Engineer: A tyrosine on a target helix meets both helices of our starting minibinder. The target is fatty acid-binding protein 1-like isoform X1, from Lineus longissimus.

Target sequence: MIMSLDQVVGSWEYDTSENVEEYMDDLGLSDEMKEKARQSQPRYEIEHDGTTWTFRAIMGDFKRETKFKLGEAFQTSTIDGREVTSTVRQDGNKLVEEQAHPAFNSTITRWVEGDNLMMTITAKSVMCKVKYRKTD

Starting binder: GKERIEELEREMRMLFMLLFMLAFMLIQLEIELADLHSSSEDDDDDDDGEEIKEMERELRAKAKELRKTIHALVKELREVMKELRKEEKQ

Here is the predicted structure of the unmutated complex.
Amino acid sequence: MIMSLDQVVGSWEYDTSENVEEYMDDLGLSDEMKEKARQSQPRYEIEHDGTTWTFRAIMGDFKRETKFKLGEAFQTSTIDGREVTSTVRQDGNKLVEEQAHPAFNSTITRWVEGDNLMMTITAKSVMCKVKYRKTD
Amino acid sequence: GKERIEELEREMRMLFMLLFMLAFMLIQLEIELADLHSSSEDDDDDDDGEEIKEMERELRAKAKELRKTIHALVKELREVMKELRKEEKQ
């Protein structure tokens, strides 16, 4: 079954992640702290006009917008502060962003499963998986 | 009062967002360290091997510093949440 790439369009809020949540446990964060940490994560909006994609990260008064066209390299910053050259391509029902940086490269893959936006961040052979649930 | 609670909630939200950003950074550093460590143990001591070991040491130092920052941040978060609970009971 082939799912439309338009399925990633929408508003998405953080739900959980495998590696970061496990690290929070190692730090000794209580269930209350972990819940507030989840509530504090940016919300994301993804849209396009047929040619130009817009990815918007929203947290309270903070908003960061990235615009791109599939297949065309653009400059942007990762959430961890690296300045990267990114190219986004379609792979079936997935958006695949290749981020190039002198220190290391990473791949971000996004796709929809049901009402969830799934995201993996892969650098070399290690993967971090994040799940966002649909809002609205 | 209400203004104090709102201020503490904004501070808490900012600190948790920062904590996730730092955690992502540390996870990325740990990934690179694992790859560099594997490469440095593969076979020999040529010039490439020495550069890889130097990069490994630099990334380990950055990771150590980041872990200290994360621990300090968690400590600050606990204090902010404690203060928030006090204000909410008033």

Analyst: That tyrosine is the target's Y23. All the structures and outcomes here are computed predictions, not measurements.

Engineer: Take F20->Y + M25->L in binder helix 1. F20 rests against target Y14, V20, M24, A37 and Q41, and M25 against target D80. Would this variant outcompete the starting design?

Analyst: Yes, it is predicted to, and becomes the incumbent. Y20 hydrogen-bonds to target Y14, and L25 touches target I79 as well as D80. The pose shifts, and binder E32 forms a salt bridge with target R82. Either substitution could be responsible.

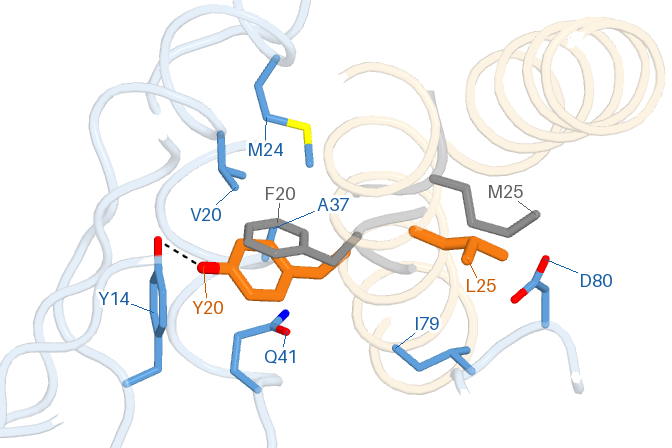
F20->Y + M25->L near target Y14, V20, I79 and D80, with old side chains gray, new ones orange and target residues blue. These views use one predicted model apiece and draw its polar contacts as dashes; the description keeps to bonds found in a majority of the models.

Engineer: In helix 1, D35 touches target A123 and L36 touches target A103. Does D35->S + L36->F gain or lose affinity against the incumbent?

Analyst: Neither; predicted affinity is conserved, so the incumbent stays. S35 hydrogen-bonds to the backbone of target N105, and F36 reaches target A103 and F104. Binder K62 loses its salt bridge to target D80, which may offset those additions.

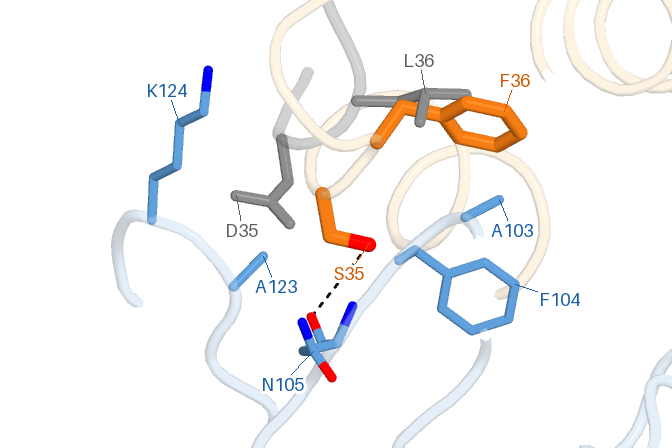
D35->S + L36->F with target A103, F104, N105 and A123.

Engineer: K64, in helix 2, has no stable contact with the target. True or false: K64->R would favor binding.

Analyst: False; modelled binding is about the same, and the substitution is dropped. R64 finds no lasting partner either, so exchanging one positive side chain for another probably matters little here.

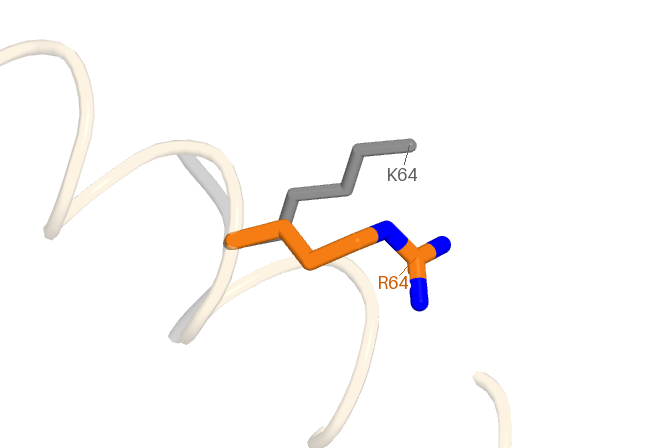
K64->R, with no target residue near enough to draw.

Engineer: Binder Y20 hydrogen-bonds to target Y14 and touches V20, M24 and Q41, while D35 meets target A123. Label Y20->F + D35->V as gain, loss or neutral.

Analyst: A predicted gain, and both are carried forward. F20 gives up the hydrogen bond but keeps target V20 and Q41, while V35 lies against target F104. Valine may suit that aromatic neighbor better than a carboxylate does, though the two effects cannot be separated.

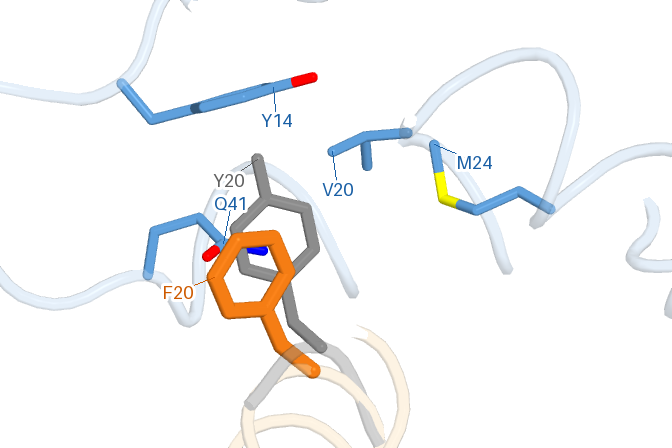
Y20->F with target Y14, V20, M24 and Q41.

Engineer: In helix 1, binder E32 pairs with target R82 and touches F104, while A34 grazes target M127. Would E32->I + A34->L outcompete the incumbent?

Analyst: No, it is expected to lose. I32 still touches target F104 but cannot form a salt bridge, and L34 has no consistent contact. Binder K62 also loses its bridge to target D80. The missing charge pairs are a plausible cause.

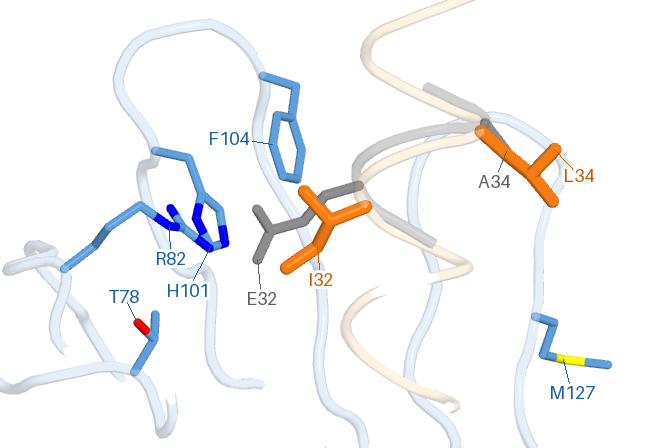
E32->I + A34->L with target R82, F104 and M127.

Engineer: Binder F20 now sits against target V20 and Q41. Does F20->A gain or lose affinity?

Analyst: It loses a great deal of predicted affinity, and the binder can no longer be placed reliably. Since nothing else changes, the ring is probably an anchor, filling space that a methyl group leaves empty.

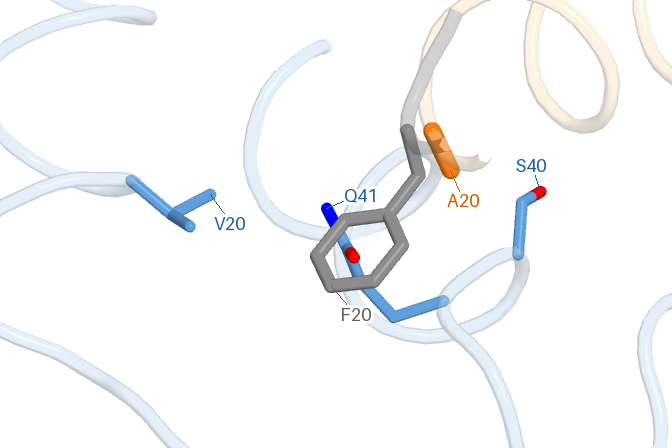
F20->A with target V20, S40 and Q41.

Engineer: In helix 1, F24 only brushes target I79, and S38 only brushes target K124. True or false: F24->K + S38->E would favor binding.

Analyst: True, by prediction, and this is the new incumbent. K24 hydrogen-bonds to target Q41 and Y44. E38 lies along target K124 and hydrogen-bonds to S125, while binder D42 gains a salt bridge to that same lysine. Both substitutions seem to turn marginal contacts into specific polar ones.

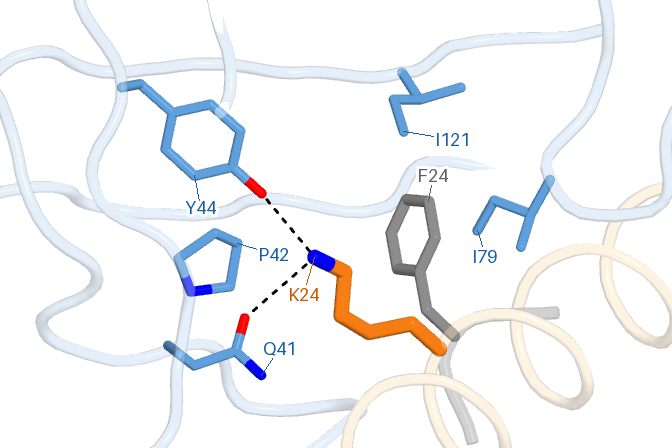
F24->K with target Q41, Y44 and I79.

Engineer: D42 makes that bridge from helix 1, and R67 in helix 2 just reaches target Y23. Is D42->R + R67->L a gain, a loss or neutral?

Analyst: A large predicted loss. Neither new residue holds a target contact, and binder F20 slips from target Y14 and A37. Reversing the charge that paired with target K124 is a likely cause, although R67->L may contribute.

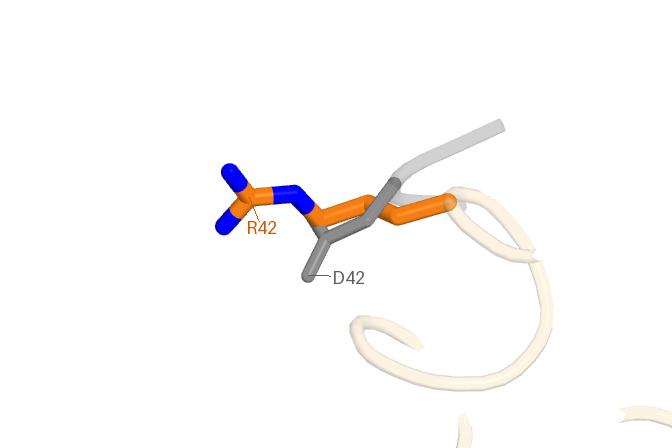
D42->R, with the old binder overlaid on the new pose and no target residue close enough to show.

Engineer: M81, in helix 2, nestles against target E32, M33 and K36. Would M81->P outcompete the incumbent?

Analyst: No, it is predicted to lose heavily. P81 maintains none of those contacts. Proline lacks both methionine's reach and the backbone NH that a helix uses, so lost packing and a distorted helix could both matter.

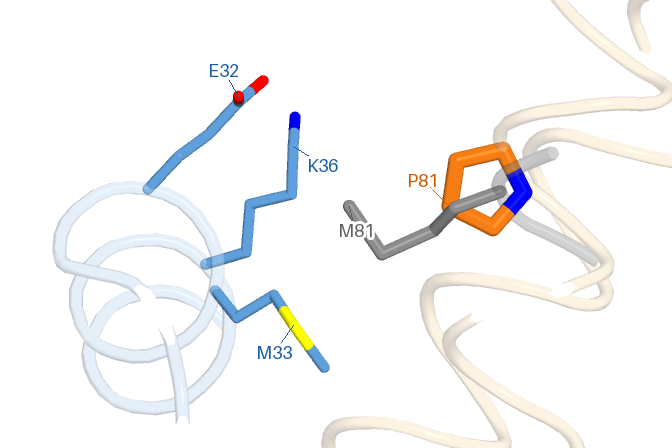
M81->P with target E32, M33 and K36.

Engineer: F16, in helix 1, touches target M33, K36 and A37, and its backbone hydrogen-bonds to target S40. E38 engages target K124 and S125. Does F16->I + E38->D gain or lose affinity?

Analyst: Predicted affinity falls sharply, with no dependable binding arrangement. Isoleucine may cover the target helix less well than a flat ring, and aspartate may be too short for glutamate's partners. Without a trustworthy structure, both remain guesses.

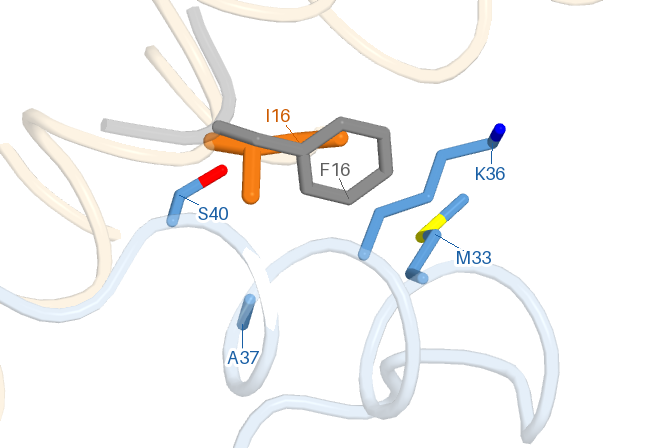
F16->I with target M33, K36, A37 and S40.

Engineer: Consider that same F16 together with K24, which bonds to target Q41 and Y44. True or false: F16->Q + K24->W would favor binding.

Analyst: False; it is expected to disfavor binding strongly, and again the placement is uncertain. Glutamine removes hydrophobic surface, while tryptophan may crowd lysine's polar niche. Both variants lacking F16 fare badly, but each carries another substitution.

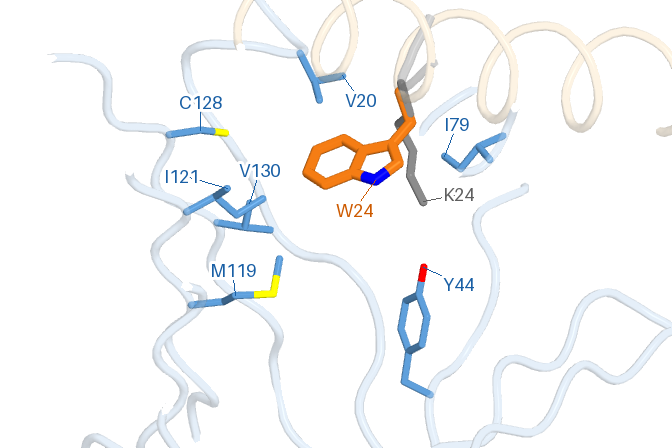
K24->W with target V20, Y44, I79 and I121.

Engineer: M12, in helix 1, leans on target K36. R78, in helix 2, hydrogen-bonds to the backbone of target G28 and touches M33. How would you label M12->Q + R78->A: gain, loss or neutral?

Analyst: A large computed loss. Q12 keeps its contact with target K36 and adds a hydrogen bond, whereas A78 loses hold of the target. That suggests the missing arginine matters more, without isolating it.

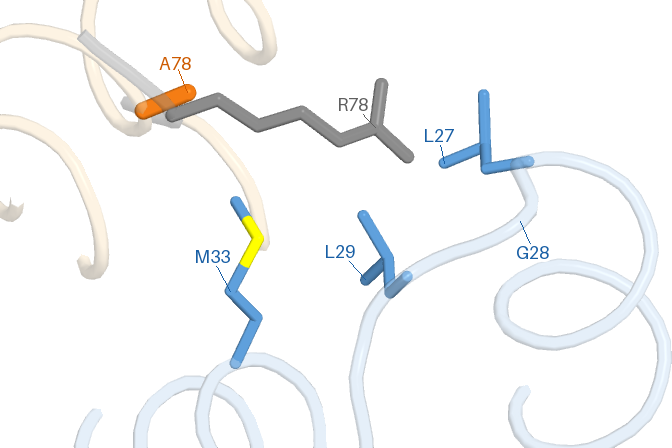
R78->A with target G28, L29 and M33.

Engineer: Binder F20 now touches target Y14, V20, A37, R38 and Q41, and V35 touches target F104, A123, K124 and V126. Would F20->Y + V35->Q outcompete the incumbent?

Analyst: No, the prediction puts it far behind. Y20 hydrogen-bonds to target E21, Q35 loses target V126, and binder E38 loses its bond to target S125. Tyrosine appeared in an earlier winner, so glutamine in a largely nonpolar patch may be the problem, or tyrosine may suit this incumbent less.

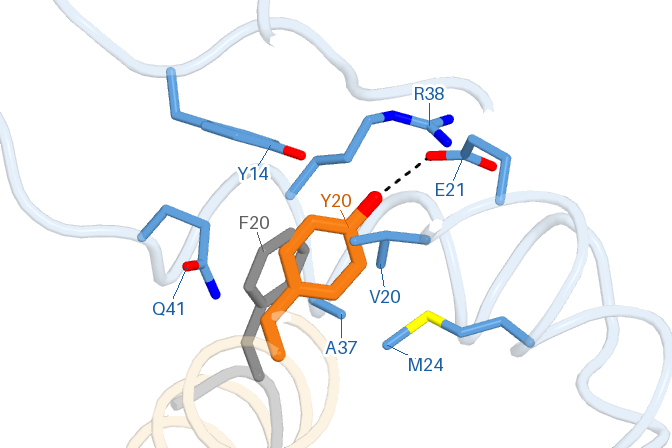
F20->Y with target Y14, V20, E21 and Q41.

Engineer: L19, in helix 1, skims target L27 and L29. Does L19->I gain or lose affinity?

Analyst: It loses modelled affinity by a wide margin. I19 grazes target M24, and binder M12, F16 and R78 each lose an interaction. The slight contacts at position 19 do not explain so large an effect; branching nearer the backbone may disturb how the helix seats.

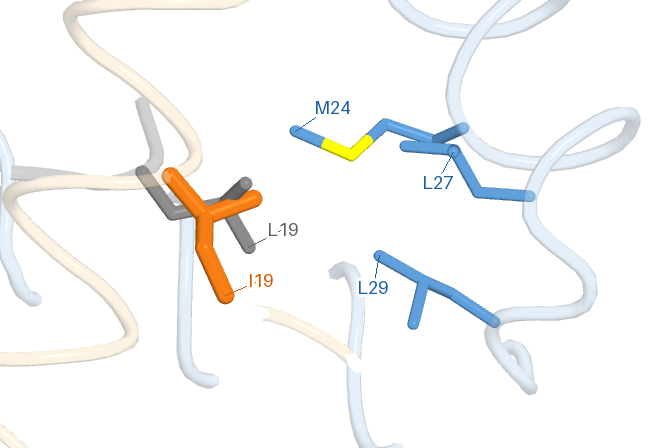
L19->I with target M24, L27 and L29.

Engineer: Binder K24 hydrogen-bonds to target Q41 and Y44. True or false: K24->L alone would favor binding.

Analyst: False; binding is predicted to weaken. L24 touches target Y14, but its side chain cannot make either hydrogen bond. This position appears to prefer a long polar donor, consistent with the phenylalanine and tryptophan comparisons.

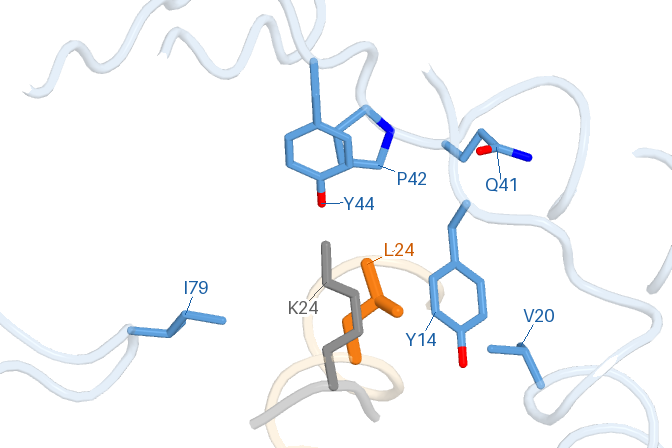
K24->L with target Y14, Q41 and Y44.

Engineer: In helix 2, L59 lightly contacts target R82, and R78 holds target G28 and M33. Label L59->Q + R78->T as gain, loss or neutral.

Analyst: A predicted loss. Q59 stays at the fringe of target R82, while binder T78 only brushes target M33 and lacks the bond to G28. As with alanine, a shorter side chain probably cannot reach that backbone, though this variant also combines two changes.

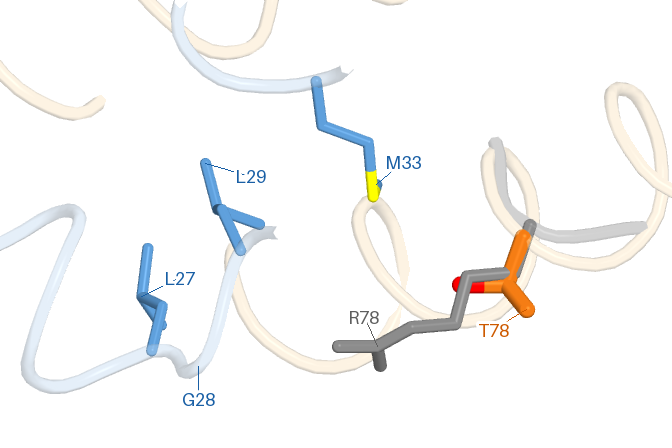
R78->T with target G28, L29 and M33.

Engineer: A23, in helix 1, sits against target Y23. Would A23->I outcompete the incumbent?

Analyst: Yes, it is predicted to, and it takes over. I23 meets the same tyrosine, and binder I31 loses target C128. No new partner explains the gain, but the larger hydrophobic side chain may cover the ring more fully.

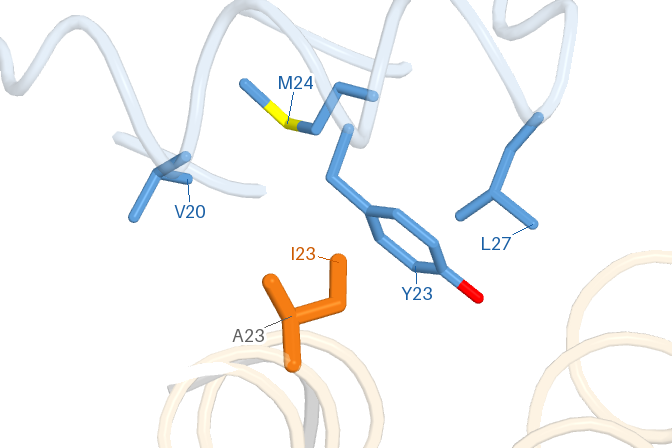
A23->I with target V20, Y23, M24 and L27.

Engineer: Which design is best overall?

Analyst: That last variant, which has a confidently modelled interface and is predicted to bind far better than the start. It carries A23->I + F24->K + M25->L + D35->V + S38->E, with position 20 back at phenylalanine.

Final binder: GKERIEELEREMRMLFMLLFMLIKLLIQLEIELAVLHESSEDDDDDDDGEEIKEMERELRAKAKELRKTIHALVKELREVMKELRKEEKQ

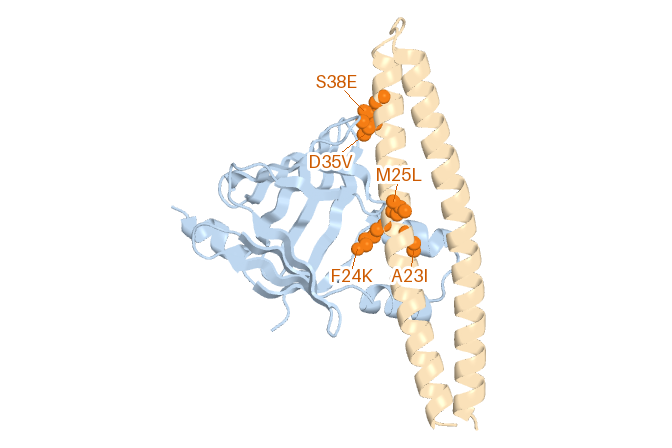
The final complex, with the target pale blue, the binder pale orange and side chains that differ from the start as orange spheres.

Engineer: What does this target want from a binder?

Analyst: The predictions favor a hydrophobic face on helix 1. That means an aromatic F20 against target Y14, V20 and Q41, isoleucine at 23 on target Y23, and probably an aromatic F16 against target M33, K36 and A37. L25 beside target I79 and V35 beside target F104 extend that face, though each arrives with another substitution.

They also favor polar side chains that reach specific partners: binder K24 for target Q41, binder E32 for target R82, and the acidic E38 and D42 for target K124 and S125. From helix 2, a long R78 reaches the backbone of target G28, and a flexible, nonpolar M81 covers target M33 and K36.

Single substitutions argue against alanine at binder position 20, isoleucine at 19, leucine at 24 and proline at 81. Paired ones suggest, less firmly, avoiding removal of the ring at 16 or the negative charges at 32 and 42, a short residue at 78, and glutamine at 35.